A binder for this site has to cover exposed methionines and isoleucines while also accommodating the arginines, glutamates and amides scattered among them. The surface is mostly helical and belongs to a DksA C4-type domain-containing protein from Chloroflexota. All structures and binding effects here are computed, not measured.

The target sequence: MAIDRLPRAEARVTEGQREAIEEAMRIIVEEDRERGVDPFATFGCRRCGKQRQLIGSVDYEGIRLCNSCATRFEMARMTGKARSAAAFVGQTTNAH

The starting design, a 64-residue minibinder with three helices: MSRRSLLRFLRWLKRKLGRSRKMKGLREVINEYIEKAERAESSEELEEYGAQVLELFTSGPFPW

Computed backbone of the complex, before any changes:
């Protein structure tokens, strides 16, 4: 599949891969409930600005990113496009 | 994208998911992409594999 011809985004992920992720999430939720952790706890992601589940989030020296943003940040970091989580957040959120 | 950068990312992702015995299926999916990255012959293939992994781990049924 050529990059220039990426069609509909839905075609990239197989059903088996999606099922593996869904099962992993179910297991994480079950384990957290057994430890008394609220599996649906949320927080405000510093990058996307949305309320996200705490599960899968990563704290980068006080900047907490949801799973999706943390994953994107790590790809950016490994490819040289972001030096730190603070820089990554500053690329899309500019404050106040 | 370089092979080394993609492999570093994939290994980070495996570490994030941990070593729970119940994560075997998901770890195997990541291993499949590690093998694809090792066999890739072009930067374009590496970028496509990275995009597929990002989609897989950022667009699931849970919003995380």
């Amino acid at each position: 599949m050529a990059i220039d011809r990426l069609p509909r985004a839905e075609a990239r992920v197989t059903e088996g891969q999606r099922e593996a992720i869904e099962e992993a999430m179910r297991i994480i939720v079950e384990e957290d409930r057994e430890r008394g952790v609220d599996p649906f706890a949320t927080f405000g992601c510093r990058r996307c600005g949305k309320q996200r589940q705490l599960i899968g989030s990563v704290d980068y020296e006080g900047i907490r990113l949801c799973n999706s943003c943390a994953t994107r940040f790590e790809m950016a970091r490994m490819t040289g496009k972001a030096r730190s989580a603070a820089a990554f957040v500053g690329q899309t959120t500019n404050a106040h | 994208m370089s092979r080394r950068s993609l492999l570093r990312f994939l290994r980070w992702l495996k570490r994030k998911l941990g070593r729970s015995r119940k994560m075997k299926g998901l770890r195997e999916v990541i291993n499949e992409y590690i093998e694809k990255a090792e066999r890739a012959e072009s930067s374009e293939e590496l970028e496509e594999y990275g995009a597929q992994v990002l989609e897989l781990f950022t667009s699931g049924p849970f919003p995380w």

Every swap is made in the binder, and each mutant is compared with the running best, initially the starting design.

The first mutant combines p.Glu48His and p.Ser59Ala in helix 3. Glu48 only grazes target Arg12, and Ser59 has no lasting partner. Taken together, the swaps appear binding-neutral in the prediction, and neither is kept. His48 brushes target Glu10, Ala59 stays free, and binder Glu32 gains a hydrogen bond to target Gln17. Both swaps probably lie too far toward the rim to matter.

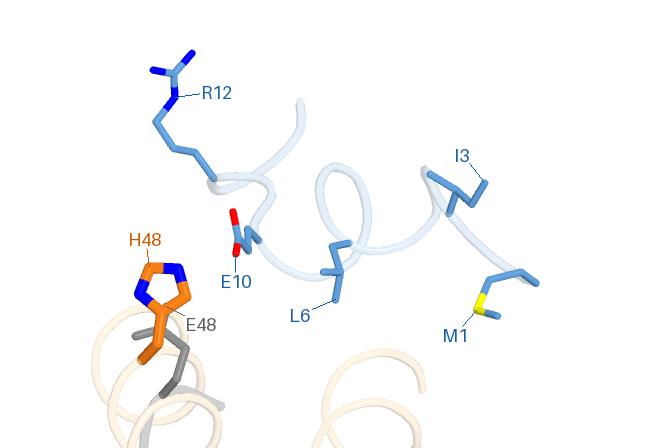
The p.Glu48His site, old side chain gray and new orange, with target residues including Glu10 and Arg12 in blue. Throughout, dashed lines are the polar contacts of just the one model drawn; some don't hold up in repeat predictions, and the text doesn't count them.

Next come p.Met1Pro and p.Leu56Arg. Binder Met1 rests on target Met75 and Thr79, and Leu56 on target Val13, Gln17 and Ile21. Per the model, binding moves sharply downward. No reliable pose emerges. Forcing a charge against valine and isoleucine is a plausible cause, but the proline's share cannot be separated.

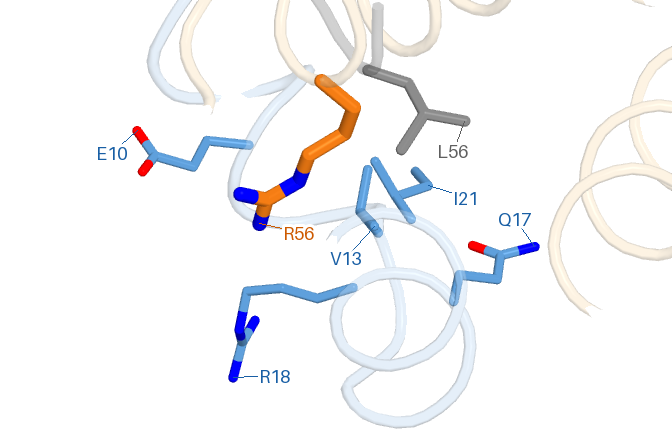
The p.Leu56Arg site with target Val13, Gln17 and Ile21.

With p.Leu54Ala, a helix 3 leucine lying against target Thr71, Arg72 and Met75 is cut back to a methyl. The modelled variant looks like a far worse binder than the running best. It cannot be placed with confidence, which suggests that the leucine's nonpolar bulk anchors helix 3.

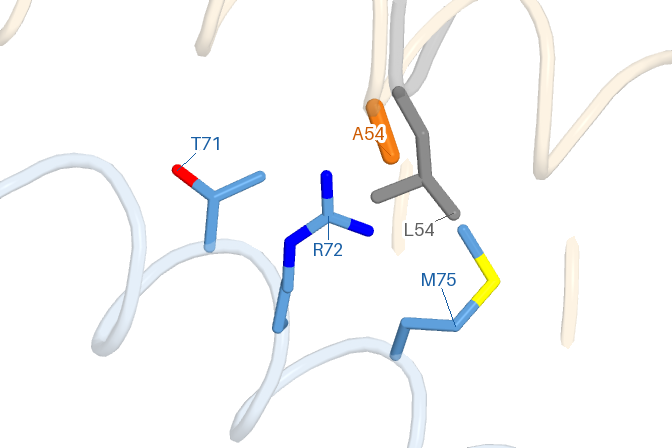
The p.Leu54Ala site with target Thr71, Arg72 and Met75.

In helix 1, p.Phe9Val removes a ring that touches target Thr71, Glu74, Met75 and Met78. The predicted outcome is essentially no change in affinity, and Phe9 stays. Valine still reaches both methionines, while binder Trp12 picks up target Ala70. A smaller hydrophobe apparently suffices.

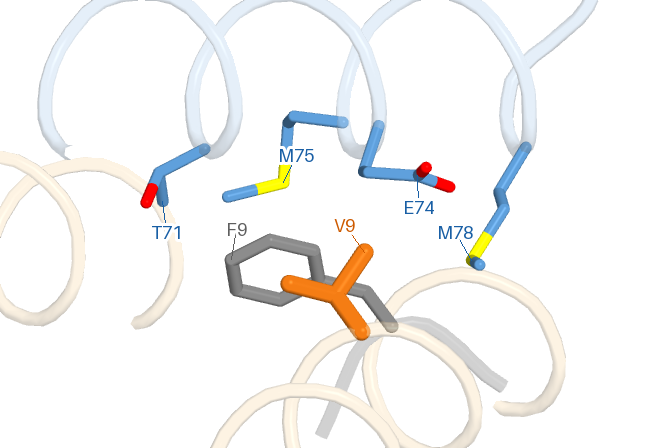
The p.Phe9Val site with target Thr71, Glu74, Met75 and Met78.

The same ring grows in p.Phe9Trp, paired with p.Thr58Lys. Thr58, in helix 3, sits against target Ser68, Thr71 and Arg72 and hydrogen-bonds to that arginine. Placed in the running best, the pair shifts computed binding very unfavorably. Without a trustworthy pose, crowding by the indole and repulsion between lysine and arginine both remain guesses.

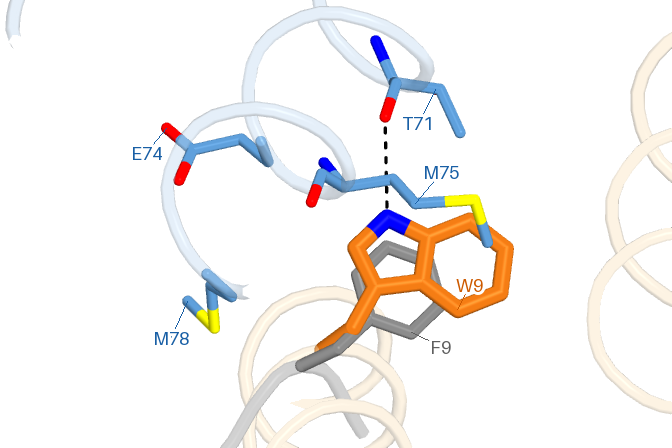
The p.Phe9Trp site with target Thr71, Glu74, Met75 and Met78.

The swap p.Ser5Arg replaces a helix 1 serine that touches target Thr79 and hydrogen-bonds to the backbone of target Met78. If it were made, binding would be expected to suffer. Arg5 leans on Met78 without that bond, and the salt bridge from binder Glu55 to target Arg12 disappears. A long cation may fit poorly at the end of this target helix.

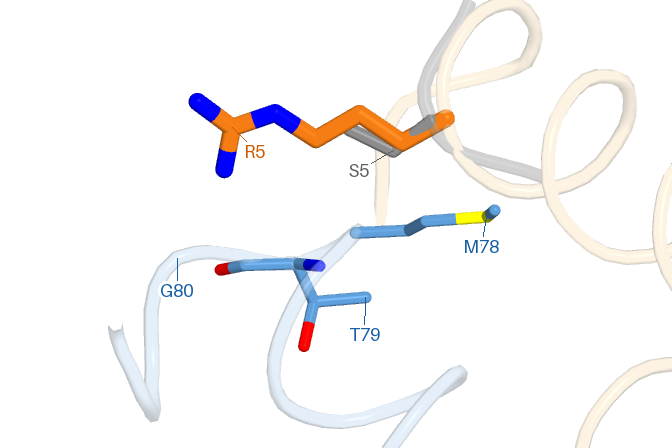
The p.Ser5Arg site with target Met78, Thr79 and Gly80.

Now p.Thr58Lys comes alone, replacing the hydroxyl that bonds to target Arg72. Taken on its own, it appears to disfavor binding in the model. Lys58 merely skims target Ser68, the pose shifts, and binder Met1 leaves target Met75 and Thr79. Trading a hydrogen-bond acceptor for a cation beside arginine probably explains this. The loss is milder than with p.Phe9Trp included, so the tryptophan seems to add harm in that pairing.

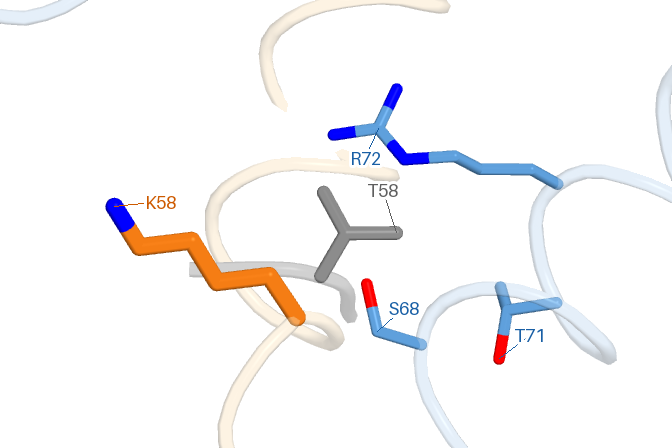
The p.Thr58Lys site with target Ser68, Thr71 and Arg72.

Another mutant joins p.Glu48Asp, shortening the acid near target Arg12, with p.Thr58Ile, which keeps threonine's branching beside target Arg72 but drops its hydroxyl. Modelled binding moves downward relative to the running best. Ile58 retains all three neighbors without the hydrogen bond, Asp48 finds no steady partner, and binder Glu55 loses its salt bridge. The missing hydroxyl is a reasonable suspect, though either swap could contribute.

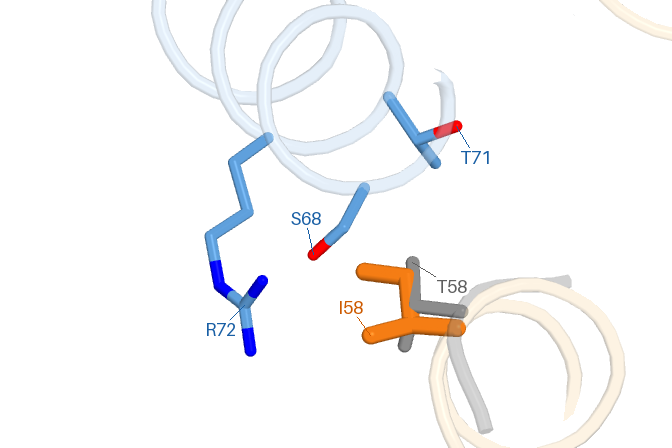
The p.Thr58Ile site with target Ser68, Thr71 and Arg72.

The pair p.Thr58Leu and p.Trp64Ala changes that threonine along with the terminal tryptophan, which spreads over target Met25, Ile28, Ile55, Gly56 and Asn67. This variant looks like a worse binder in the prediction. Leu58 keeps only target Ser68, and Ala64 lies against target Arg52 instead. Losing the hydrogen bond and vacating a largely greasy patch may both cost something.

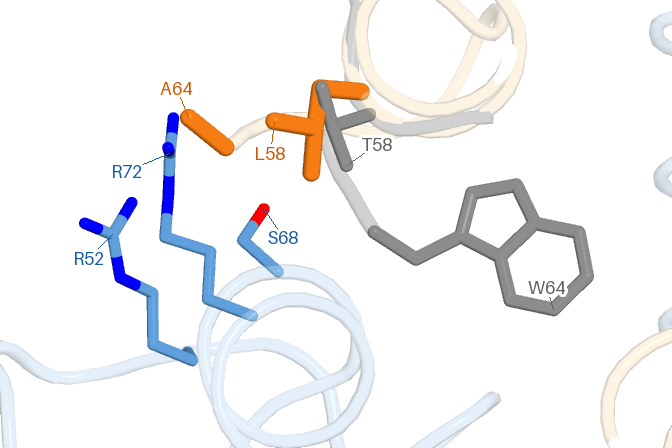
The p.Trp64Ala and p.Thr58Leu sites with target Arg52, Ser68 and Arg72, the old binder laid onto the new pose.

The same two residues, facing target Arg72 and the patch around target Ile28, change again in p.Thr58Asn with p.Trp64Leu. The predicted outcome is a large loss of affinity. There is no dependable pose, so contacts cannot explain why this seemingly gentler pair fares so badly.

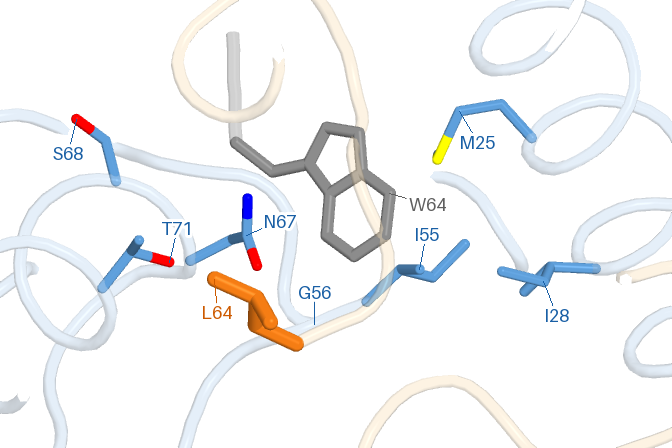
The p.Trp64Leu site with target Met25, Ile28, Ile55 and Asn67, the variant laid onto the earlier design's pose.

Next, p.Lys22His alters a helix 2 lysine resting on target Ile27, while p.Leu54Ala again trims the leucine on target Thr71, Arg72 and Met75. In the running best, they shift predicted binding very unfavorably. The binder again has no settled placement. Since p.Leu54Ala does this alone, little can be inferred about the histidine.

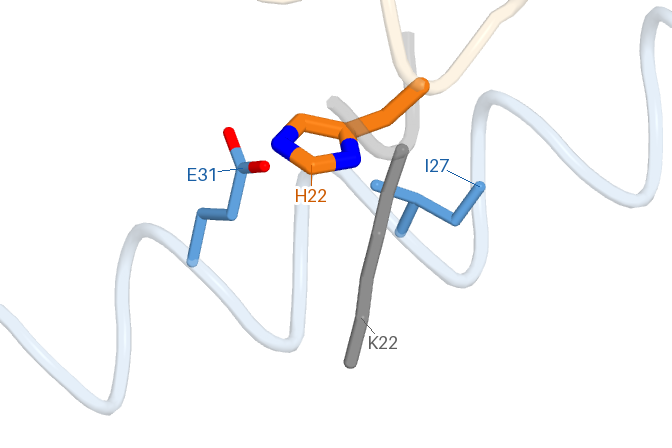
The p.Lys22His site with target Ile27 and Glu31.

Further along helix 2, p.Val29Ile adds one carbon to a valine touching target Gln17. If it were made, binding would be expected to improve, and this mutant becomes the running best. Ile29 still meets Gln17, while binder Pro61 moves from target Glu22 to Val13 and binder Phe62 gains target Ile21. The extra bulk may subtly reseat the binder, bringing its tail onto nonpolar surface.

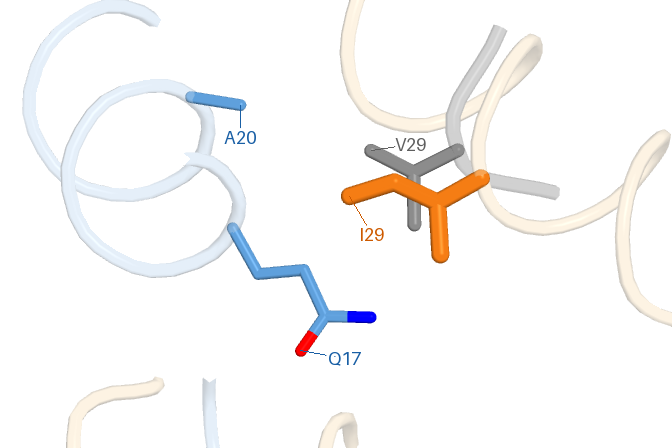
The p.Val29Ile site with target Gln17 and Ala20.

On that background come p.Ser5Ala and p.Gln52Tyr. Ser5 bonds to the backbone of target Met78, and Gln52, in helix 3, now touches target Ala11. Taken together, the swaps appear to favor binding in the model, and both are carried forward. Ala5 keeps target Thr79 but gives up the bond. Tyr52 lies against target Ala9 and Arg12 and hydrogen-bonds to target Gln17. A ring tipped with a hydroxyl plausibly suits this mixed surface, although this mutant cannot apportion the credit.

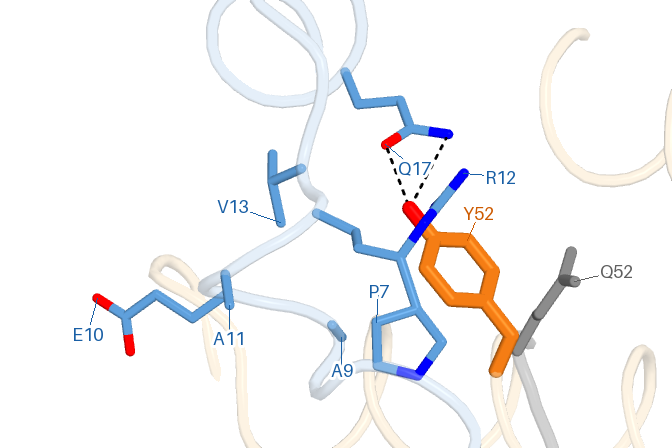
The p.Gln52Tyr site with target Ala9, Ala11, Arg12 and Gln17.

With p.Leu54Val, the leucine now touching target Thr71 and Arg72 becomes shorter. The computed variant looks like a worse binder than the running best. Val54 reaches only Thr71. Together with the alanine result, this suggests that the position needs reach as well as hydrophobicity.

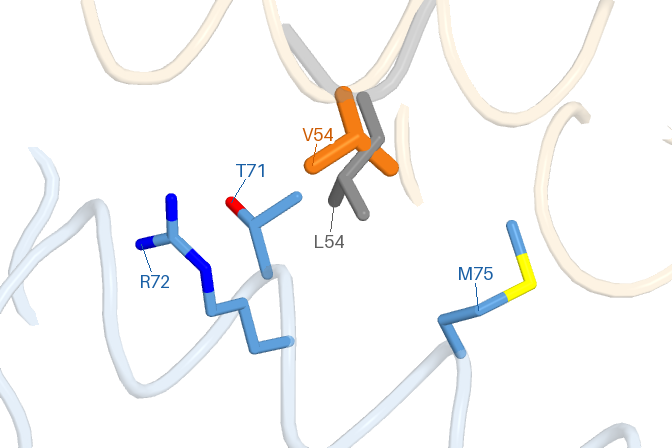
The p.Leu54Val site with target Thr71, Arg72 and Met75.

The next mutant pairs p.Ile29Leu, at the contact with target Gln17, and p.Glu48Trp, where the glutamate has no stable partner. The predicted outcome is a steep loss of affinity. Leu29 scarcely reaches Gln17, Trp48 finds target Leu6, and binder Lys22 and Leu26 lose target Ile28 and Ala20, respectively. Helix 2 may seat better with a beta-branched residue, but the tryptophan could equally be responsible.

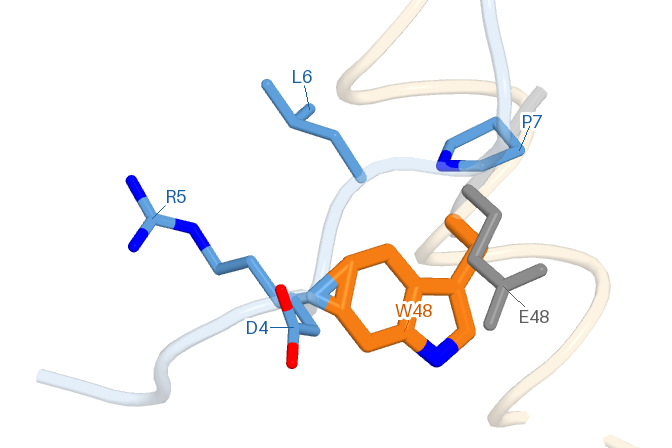
The p.Glu48Trp site with target Asp4, Arg5, Leu6 and Pro7.

In p.Tyr52Glu, an acid replaces the ring that spans target Ala9 and Arg12 and bonds to target Gln17. Per the model, binding moves downward. Glu52 touches only Arg12 and forms no salt bridge. Because binder Ala5 is unchanged, this supports a contribution from the tyrosine itself, probably through both ring and hydroxyl.

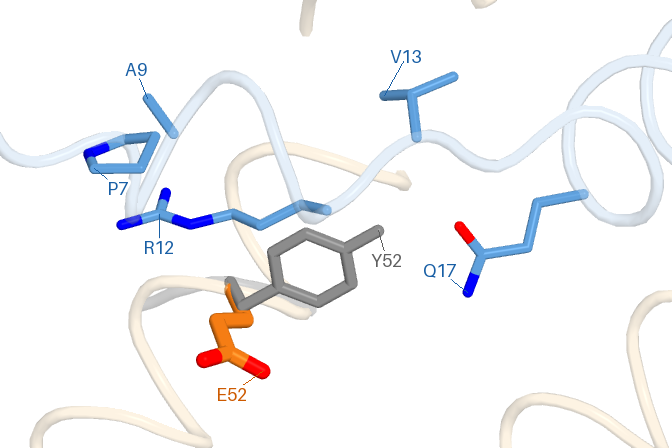
The p.Tyr52Glu site with target Ala9, Arg12 and Gln17.

In the tail, p.Pro61Phe replaces a proline now in glancing contact with target Val13, Arg18 and Ile21. Placed in the running best, it shifts predicted binding unfavorably. Phe61 settles on Arg18 alone. The contacts do not explain the loss, though proline's rigidity may help shape the loop.

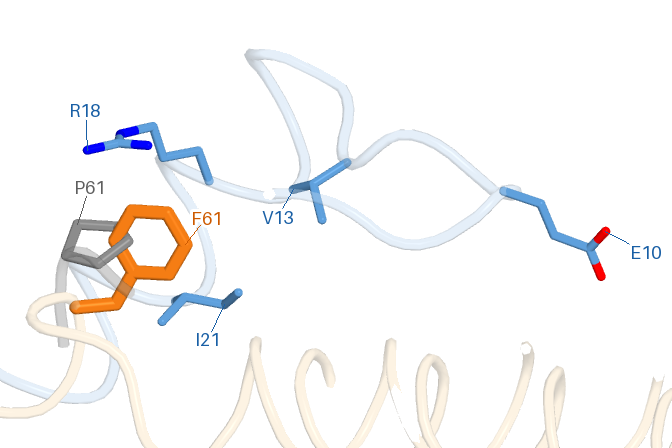
The p.Pro61Phe site with target Val13, Arg18 and Ile21.

The swap p.Arg8Glu reverses a helix 1 charge that sits near target Arg77, on a side chain resting against target Met78. If it were made, binding would be expected to weaken. Glu8 keeps Met78 and removes the like-charge pairing, but gains no salt bridge, and binder Lys22 loses target Ile28. The local contacts offer no clear reason, and the apparent repulsion may cost little.

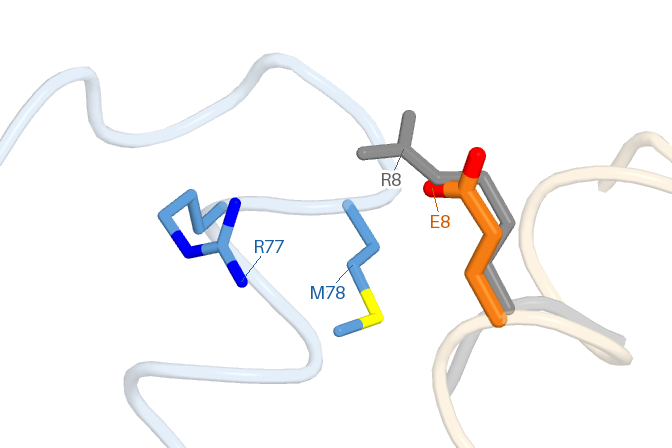
The p.Arg8Glu site with target Arg77 and Met78.

The overall best carries p.Ser5Ala, p.Val29Ile and p.Gln52Tyr. It is predicted to bind far better than the starting design, with a confidently modelled interface.

Its sequence: MSRRALLRFLRWLKRKLGRSRKMKGLREIINEYIEKAERAESSEELEEYGAYVLELFTSGPFPW

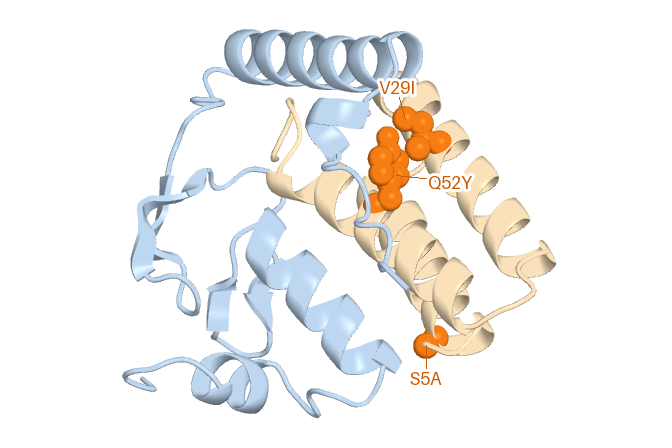
The whole final complex, target pale blue and binder pale orange, with the side chains changed by p.Ser5Ala, p.Val29Ile and p.Gln52Tyr as orange spheres.

The predictions favor a binder that meets target Thr71 and Arg72 with a full-length leucine at 54 and a hydrogen-bonding threonine at 58, and flanks target Gln17 with isoleucine at 29 and tyrosine at 52. On the binder's first helix, they favor a small residue at 5, arginine over glutamate at 8, and phenylalanine or valine at 9 against the target's methionines. Binder Pro61 is worth keeping, as are Leu56 and Trp64, although the evidence for those two comes only from paired swaps. The changes to avoid, by these predictions, are shortening Leu54, replacing Thr58, putting arginine at 5 or glutamate at 52, and trading the tail's proline for phenylalanine.